Biochemist: The target is a carrier domain-containing protein from Flavobacteriaceae, possibly just one domain of it: MEITEKNLKEILKKSYHGDLDEIEMTSELSQIVDSLDMLDFYMHLEETYEIQIPDEDVDKLKTFQDVKQYIEEKLN

The starting binder is an antibody Fv: VH: EVQLQQSGAELVRPGALVKLSCKASGFTLTSDNLHWVKQRPEQGLELIGWIRPSLGRIIYDPKFQDKASITADTSSNTAYLQLSSLTSEDTAVYYCARLDKHGIYYWGQGTTLTVSS VL: DIKMTQSPSSMSASLGESVTITCKASRDSFMGLSWYQQKPWKSPKTLIYYFDNLADGVPSRFSGSGSGQDYSLTISSLESDDTATYYCLQWGYMTLTFGSGTKLELK

Co-folded model of the target and the binder:
Amino acid sequence: MEITEKNLKEILKKSYHGDLDEIEMTSELSQIVDSLDMLDFYMHLEETYEIQIPDEDVDKLKTFQDVKQYIEEKLN
Amino acid sequence: EVQLQQSGAELVRPGALVKLSCKASGFTLTSDNLHWVKQRPEQGLELIGWIRPSLGRIIYDPKFQDKASITADTSSNTAYLQLSSLTSEDTAVYYCARLDKHGIYYWGQGTTLTVSS
Amino acid sequence: DIKMTQSPSSMSASLGESVTITCKASRDSFMGLSWYQQKPWKSPKTLIYYFDNLADGVPSRFSGSGSGQDYSLTISSLESDDTATYYCLQWGYMTLTFGSGTKLELK
Repeated sequence: MEITEKNLKEILKKSYHGDLDEIEMTSELSQIVDSLDMLDFYMHLEETYEIQIPDEDVDKLKTFQDVKQYIEEKLN
Repeated sequence: EVQLQQSGAELVRPGALVKLSCKASGFTLTSDNLHWVKQRPEQGLELIGWIRPSLGRIIYDPKFQDKASITADTSSNTAYLQLSSLTSEDTAVYYCARLDKHGIYYWGQGTTLTVSS
Repeated sequence: DIKMTQSPSSMSASLGESVTITCKASRDSFMGLSWYQQKPWKSPKTLIYYFDNLADGVPSRFSGSGSGQDYSLTISSLESDDTATYYCLQWGYMTLTFGSGTKLELK
């Protein structure tokens, strides 16, 4: 299963209605996406990849690159 | 307009079971988190847990894991809090509250539960 | 889990004064922080949401500020109706933590 910028944007789009083109793999998501949309994003990540993300790990997920790396480690 | 209407006050005996309700209007319960909060007399607010019905996800604070059961009925737009093995420590006001883009902004009016021997 | 240390636990102040209530978080990363006013026999009323935004119908003499681990609610030009208990609340992905409350009494 490939974890790409496009896949992560499709998941974020389920709750975020802003301009996805301004988001890059290294963009600081908290500067662009409000906290409620980020909550929904984390829940959609858990559903999509069938993983659990505890609060202490959520605080480390600041960019799409962080998210990709985290999920790849969880799926290994 | 967003409203959370809670069920009426309860007077129950120790050891009993009670089911409290919280009916939502002005939004659909399926896609939002609904939180339950306990406040004992002259005490602060403490989280019991929350439910997100669209994902079937329920989270409990560890202190309430064996005390509380949270459910929702999406057809009636109503969430429920069931409390079991009641003791005097369960005498409290119970609030439901919605998490939305403003955080916990909307609160129900509260349900008073009195556990009396 | 994050812990919220709210202070003071109680205070008295005079009409027209300003007071500041503080909440300190045990870590500097969480998703949102709110402030509530609660009067006896009433549900909490939202004053400040999302760190520093005024809730609808709340006077501008209420203000939220802070960053990192340190957050404050300031109430200026105190009125007798401000007698209440005030709570902070932080929320994260799965956690929701209230401060212990500050009872404010007007003389």

Where do they meet?

Structural biologist: Numbering each chain sequentially, the site centers on the target's helical Leu39, Tyr42 and Met43, bordered by Ser35 and the acidic Asp40, Glu46 and Asp55. All structures and binding effects here are computed, and none has been tested experimentally.

Biochemist: The first round combines heavy-chain Arg57Phe and light-chain Tyr93Arg. The arginine forms a salt bridge with target Glu46; the tyrosine hydrogen-bonds to it and lies against target Leu39, Tyr42, Met43, Ile53 and Val58. Is affinity expected to increase?

Structural biologist: No, a large decrease is expected, so the start remains the working design. No reliable pose emerges, and the two mutations' effects cannot be separated.

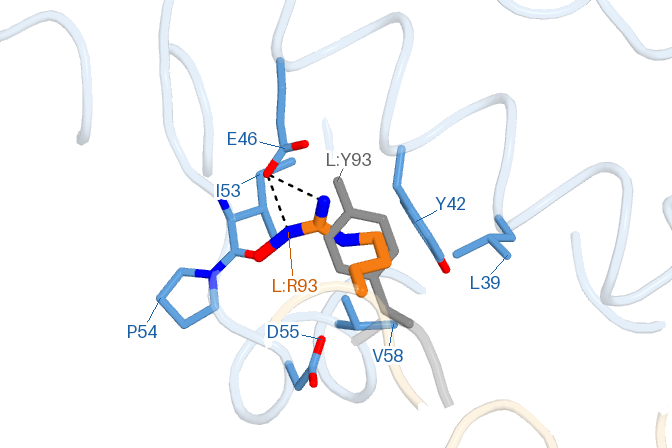
Light-chain Tyr93Arg, old side chain gray and new orange, with target residues including Leu39, Tyr42 and Glu46 in blue. Throughout, dashed lines are the polar contacts of just the one model drawn; the text counts only contacts that most of the models share.

Biochemist: Light-chain Met31 touches target Ser35, Met38, Leu39 and Tyr42, with a backbone hydrogen bond to that serine. Does Met31Arg weaken or strengthen the association?

Structural biologist: It weakens it greatly in the prediction. The pose is uncertain, but a charge probably suits this largely nonpolar patch poorly.

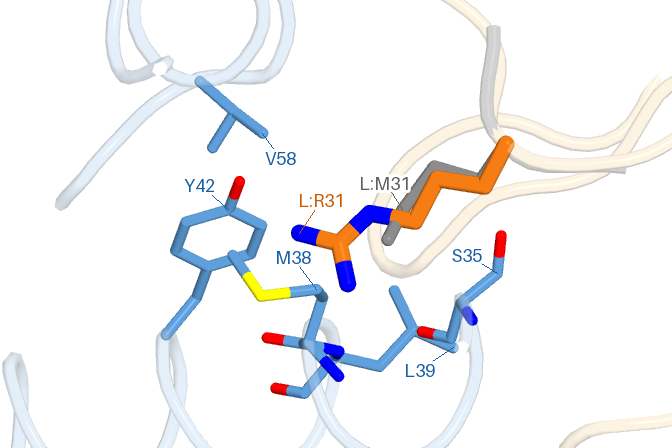
Light-chain Met31Arg on the earlier pose, near target Met38, Leu39 and Tyr42.

Biochemist: Light-chain Tyr50 rests on target Ser35 and hydrogen-bonds to it. Is Tyr50Ile a stronger or weaker binder than the working design?

Structural biologist: Neither; it is predicted to be about on par and is not kept. Isoleucine makes no lasting contact, and light-chain Trp91 loses target Leu39, so those interactions seem dispensable here.

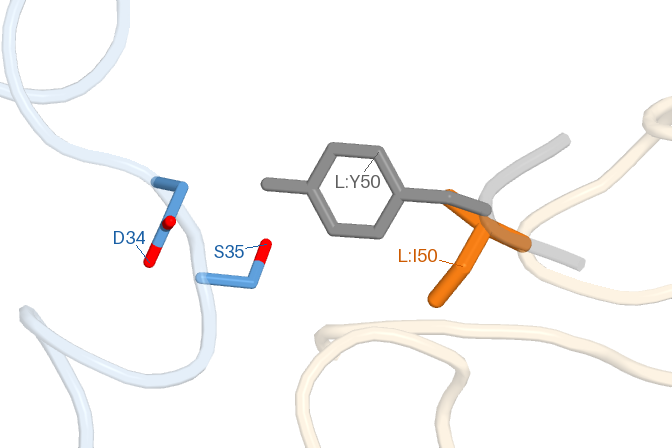
Light-chain Tyr50Ile beside target Asp34 and Ser35.

Biochemist: Light-chain Arg27 pairs with target Asp59, and light-chain Tyr50 bonds to target Ser35. True or false: Arg27Asn with Tyr50Arg strengthens binding.

Structural biologist: False; predicted binding gets weaker, with no dependable pose. Either the lost salt bridge or the new arginine could be responsible.

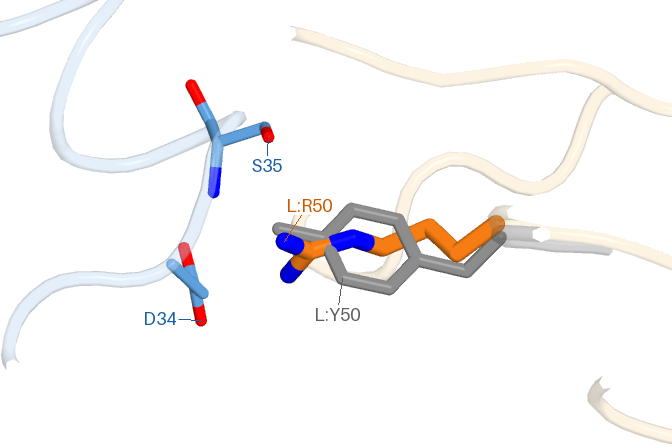
Light-chain Tyr50Arg on the earlier pose, near target Asp34 and Ser35.

Biochemist: Tell me whether light-chain Tyr93Lys, replacing the ring against target Leu39, Tyr42 and Met43, leaves binding better or worse.

Structural biologist: Worse, as modeled. Its placement is unclear, but a flexible, charged lysine is probably a poor substitute for a broad ring on nonpolar surface.

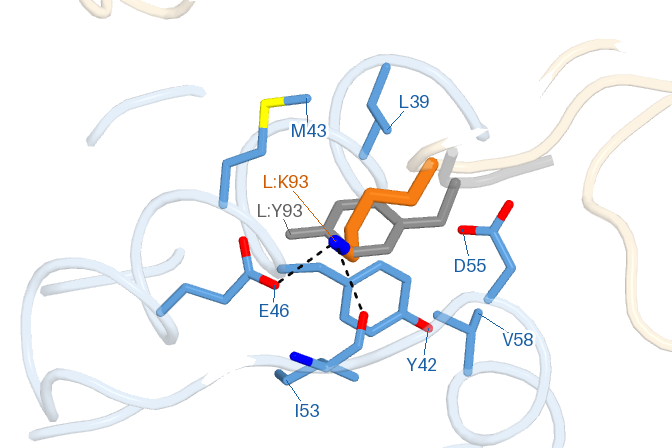
Light-chain Tyr93Lys among target Leu39, Tyr42, Met43 and Glu46.

Biochemist: Heavy-chain Leu55 leans on target Met43. Is Leu55Arg expected to increase affinity?

Structural biologist: No, a decrease is expected. Arginine touches target Glu47 instead, and heavy-chain Trp50 also loses target Met43. That lost packing seems to outweigh a new backbone hydrogen bond from light-chain Tyr93 to target Asp55.

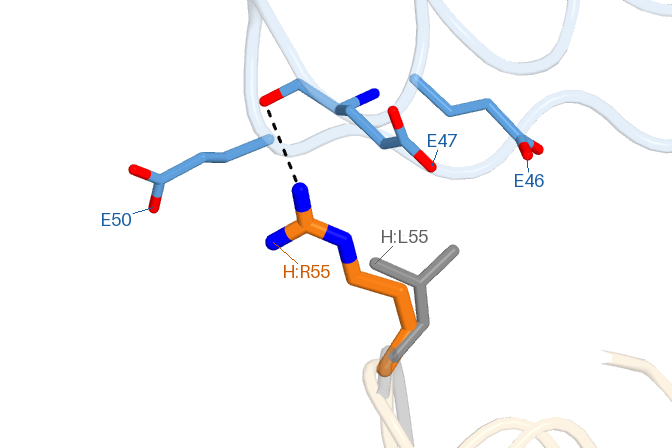
Heavy-chain Leu55Arg near target Glu46, Glu47 and Glu50, with the old binder overlaid on the new pose.

Biochemist: Heavy-chain Leu99 only grazes target Leu36 and Leu39. Does Leu99Gly weaken or strengthen the association?

Structural biologist: It is predicted to weaken it, leaving the pose unresolved. Such faint contacts hardly explain that; perhaps glycine loosens the loop.

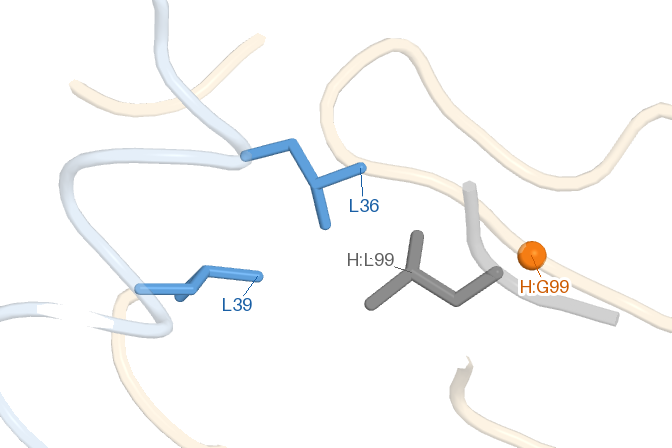
Heavy-chain Leu99Gly on the earlier pose, near target Leu36 and Leu39.

Biochemist: Heavy-chain Arg57Asn replaces the salt-bridge partner of target Glu46. Is this a stronger or weaker binder?

Structural biologist: Weaker, by prediction. There is no trustworthy pose, but the shorter, neutral asparagine cannot form a salt bridge, suggesting that the charge pair matters.

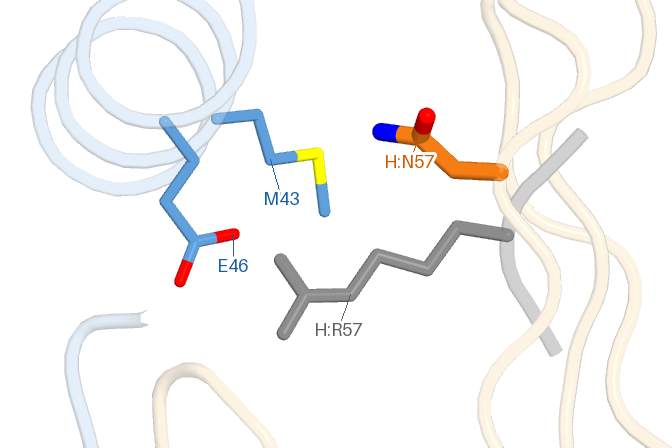
Heavy-chain Arg57Asn beside target Met43 and Glu46.

Biochemist: Light-chain Met31 contacts target Ser35, Met38, Leu39 and Tyr42, while light-chain Phe51 has no consistent target partner. True or false: Met31Phe with Phe51Asn strengthens binding.

Structural biologist: False; computed binding is essentially unchanged, so neither is kept. Light-chain Phe31 touches only target Ser35 and Leu39, without the backbone bond, and the asparagine stays unengaged. Light-chain Phe30 gains target Met38 and Asp59, and light-chain Trp91 gains target Leu36, while light-chain Tyr93 loses target Ile53. These shifts may cancel.

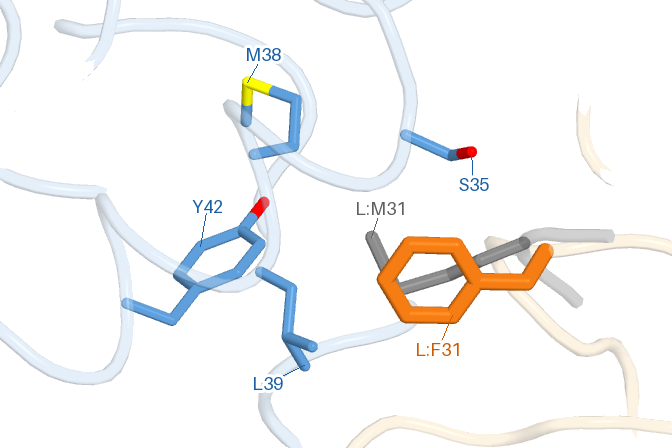
Light-chain Met31Phe among target Ser35, Met38, Leu39 and Tyr42.

Biochemist: Heavy-chain Leu99 brushes target Leu36 and Leu39; light-chain Met94 hydrogen-bonds through its backbone to target Asp55. Do Leu99Lys and Met94Pro together leave binding better or worse?

Structural biologist: Far worse in the prediction, with no settled pose. Proline lacks a backbone amide hydrogen to donate, and lysine brings charge near leucines; either might hurt.

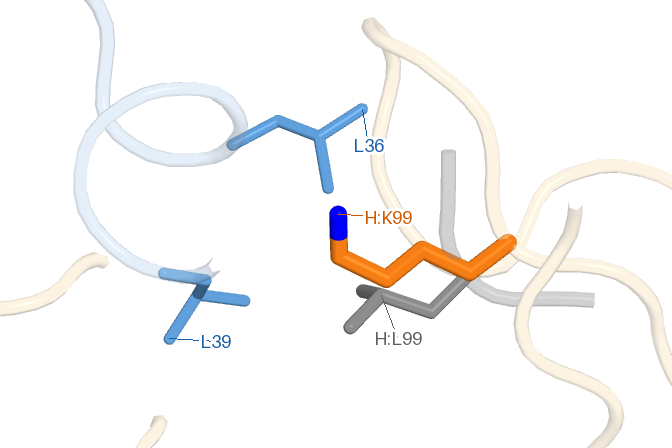
Heavy-chain Leu99Lys on the earlier pose, near target Leu36 and Leu39.

Biochemist: Light-chain Met31 and Tyr93 both contact target Leu39 and Tyr42. Is Met31Gly with Tyr93His expected to increase affinity?

Structural biologist: No, a steep drop is expected. The geometry is uncertain, but shrinking both side chains plausibly strips packing from the site's center.

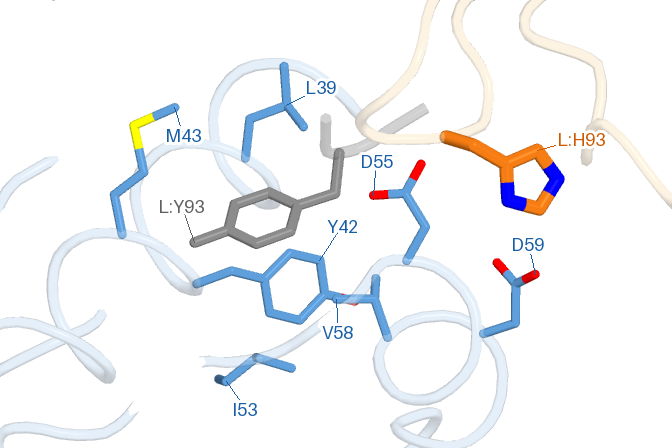
Light-chain Tyr93His on the earlier pose, near target Leu39, Tyr42 and Met43.

Biochemist: Heavy-chain Trp50 and light-chain Tyr93 both press against target Met43. Does Trp50Glu with Tyr93Val weaken or strengthen the association?

Structural biologist: It sharply weakens the modeled association, and no convincing pose appears. Losing two aromatic rings and adding an acid near an acidic target could both contribute.

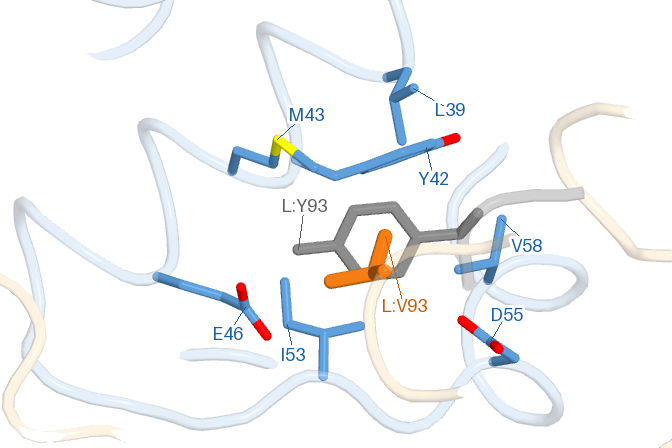
Light-chain Tyr93Val among target Tyr42, Met43 and Glu46.

Biochemist: Heavy-chain Arg57Thr and light-chain Tyr50Thr replace partners of target Glu46 and Ser35, respectively. Is that variant stronger or weaker?

Structural biologist: Weaker, as computed, so the working design is still the start. The pose is unclear, though losing the salt bridge would fit the heavy-chain Arg57Asn result.

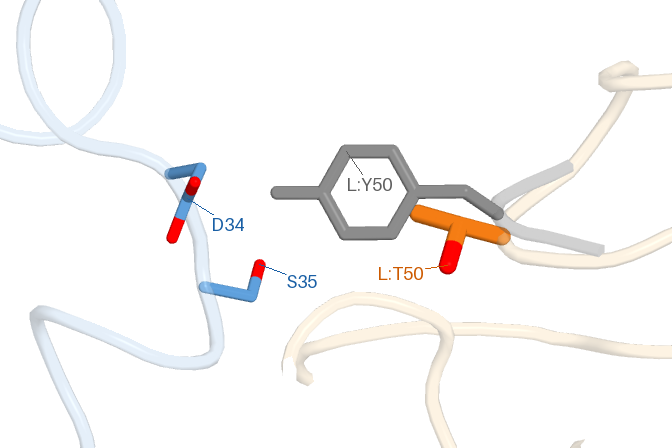
Light-chain Tyr50Thr on the earlier pose, near target Asp34 and Ser35.

Biochemist: Heavy-chain Asn33 just reaches target Met43; light-chain Met94 touches target Asp55 and bonds to it through the backbone. True or false: Asn33Phe with Met94Leu strengthens binding.

Structural biologist: True, predicted binding improves, and both enter the working design. The phenylalanine covers target Leu36, Leu39 and Met43, the leucine preserves methionine's contacts, and light-chain Phe30 gains target Tyr42 and Val58. Added nonpolar packing is a likely reason, though this round isolates neither mutation.

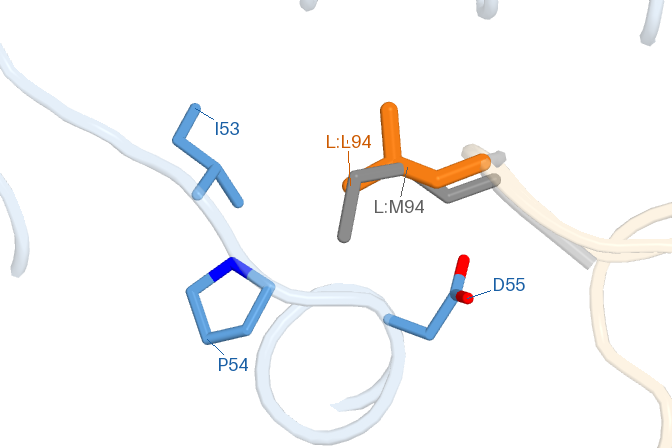
Light-chain Met94Leu beside target Ile53, Pro54 and Asp55.

Biochemist: Heavy-chain Trp50 sits on target Met43, and light-chain Tyr93 now supplements its packing with hydrogen bonds to target Met43, Glu46 and Asp55. Tell me whether Trp50Lys with Tyr93Gln binds better or worse than this working design.

Structural biologist: Much worse, by prediction. No pose is secure, but polar replacements probably cannot cover the hydrophobic center as the rings do.

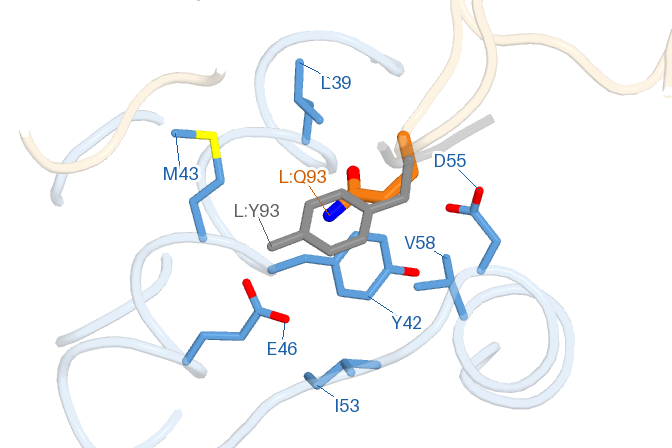
Light-chain Tyr93Gln among target Tyr42, Met43, Glu46 and Asp55.

Biochemist: Light-chain Gly92 makes only glancing contact with target Leu39 and Asp55. Is Gly92Leu expected to increase affinity?

Structural biologist: Yes, an increase is expected, and it joins the working design. Leucine settles against target Asp55. Light-chain Tyr50 and the backbone of light-chain Phe30 gain hydrogen bonds to target Ser35, and heavy-chain Leu55 reaches target Asp40, although heavy-chain Phe33 loses target Met43. The added side chain may fill space and steady the loop.

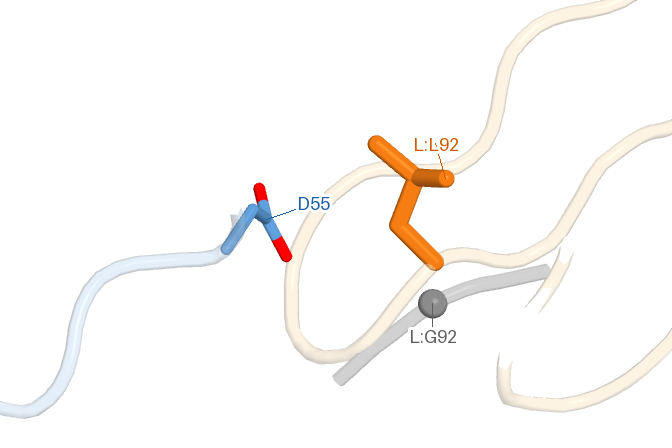
Light-chain Gly92Leu beside target Asp55.

Biochemist: Light-chain Phe30 lies against target Tyr42 and Val58, its backbone bonded to target Ser35. Does Phe30Met weaken or strengthen the association?

Structural biologist: It weakens it in the model. Methionine keeps both packing partners but loses the hydrogen bond, so the rigid ring may help position the backbone.

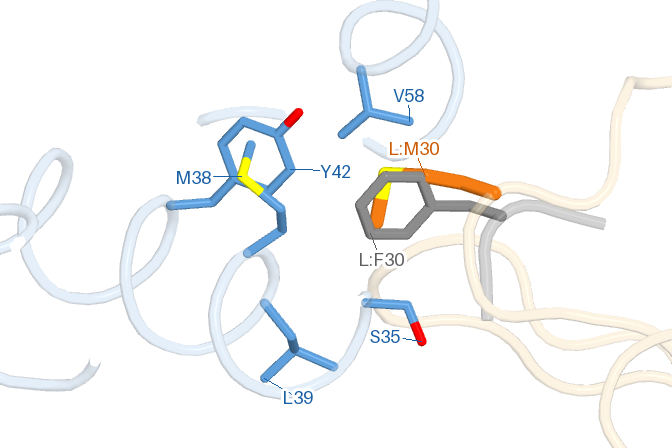
Light-chain Phe30Met among target Ser35, Tyr42 and Val58.

Biochemist: Light-chain Tyr50 hydrogen-bonds to target Ser35. Is Tyr50Leu stronger or weaker than the working design?

Structural biologist: It is predicted to be weaker. Leucine finds no stable contact, and light-chain Phe30 also loses its bond to target Ser35. Since isoleucine is tolerated here in the starting design, the tyrosine's value may depend on its surroundings or on the replacement's shape.

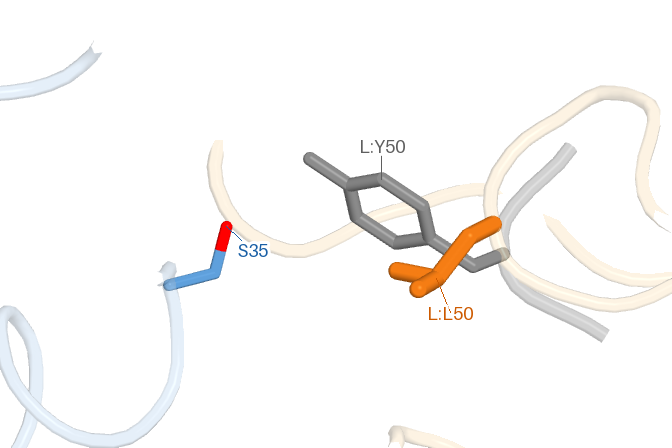
Light-chain Tyr50Leu beside target Ser35.

Biochemist: Which design is best overall?

Structural biologist: The one carrying heavy-chain Asn33Phe with light-chain Gly92Leu and Met94Leu. It is predicted to bind far better than the start, with moderate confidence in the interface. Its sequence is: VH: EVQLQQSGAELVRPGALVKLSCKASGFTLTSDFLHWVKQRPEQGLELIGWIRPSLGRIIYDPKFQDKASITADTSSNTAYLQLSSLTSEDTAVYYCARLDKHGIYYWGQGTTLTVSS VL: DIKMTQSPSSMSASLGESVTITCKASRDSFMGLSWYQQKPWKSPKTLIYYFDNLADGVPSRFSGSGSGQDYSLTISSLESDDTATYYCLQWLYLTLTFGSGTKLELK

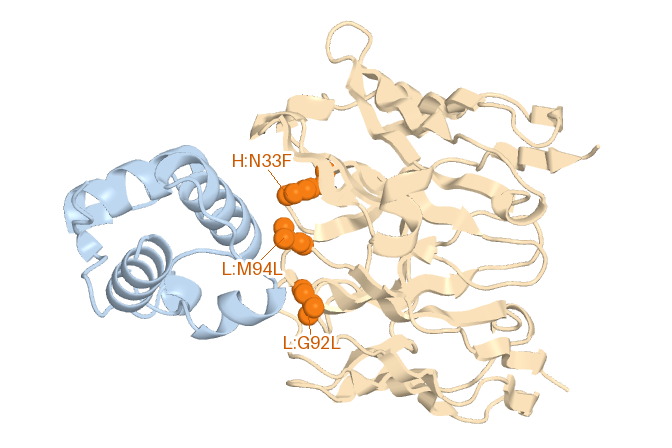
The final complex, target pale blue and binder pale orange, with the mutated side chains as orange spheres.

Biochemist: What does this target want from a binder?

Structural biologist: The predictions favor broad nonpolar coverage of target Leu36, Leu39, Tyr42, Met43 and Val58. Light-chain Tyr93 appears central, combining ring packing with hydrogen bonds; every variant lacking it fares worse. Around it belong the aromatic heavy-chain Phe33 and Trp50 and light-chain Phe30 and Trp91, with hydrophobic side chains at light-chain position 31 and heavy-chain positions 55 and 99.

At the rim, they favor heavy-chain Arg52 and Arg57 opposite target Asp40 and Glu46, although only Arg57 is probed. Target Asp55 takes packing from light-chain Leu92 and backbone hydrogen bonds from light-chain Leu94 and Thr95, while target Ser35 bonds to light-chain Phe30 and Tyr50.

They argue against shrinking the central side chains and, more tentatively, against proline at light-chain position 94. They also disfavor swapping hydrophobic residues for arginine or lysine: acidic as this target is, positive charge seems useful only where it meets a partner without sacrificing packing.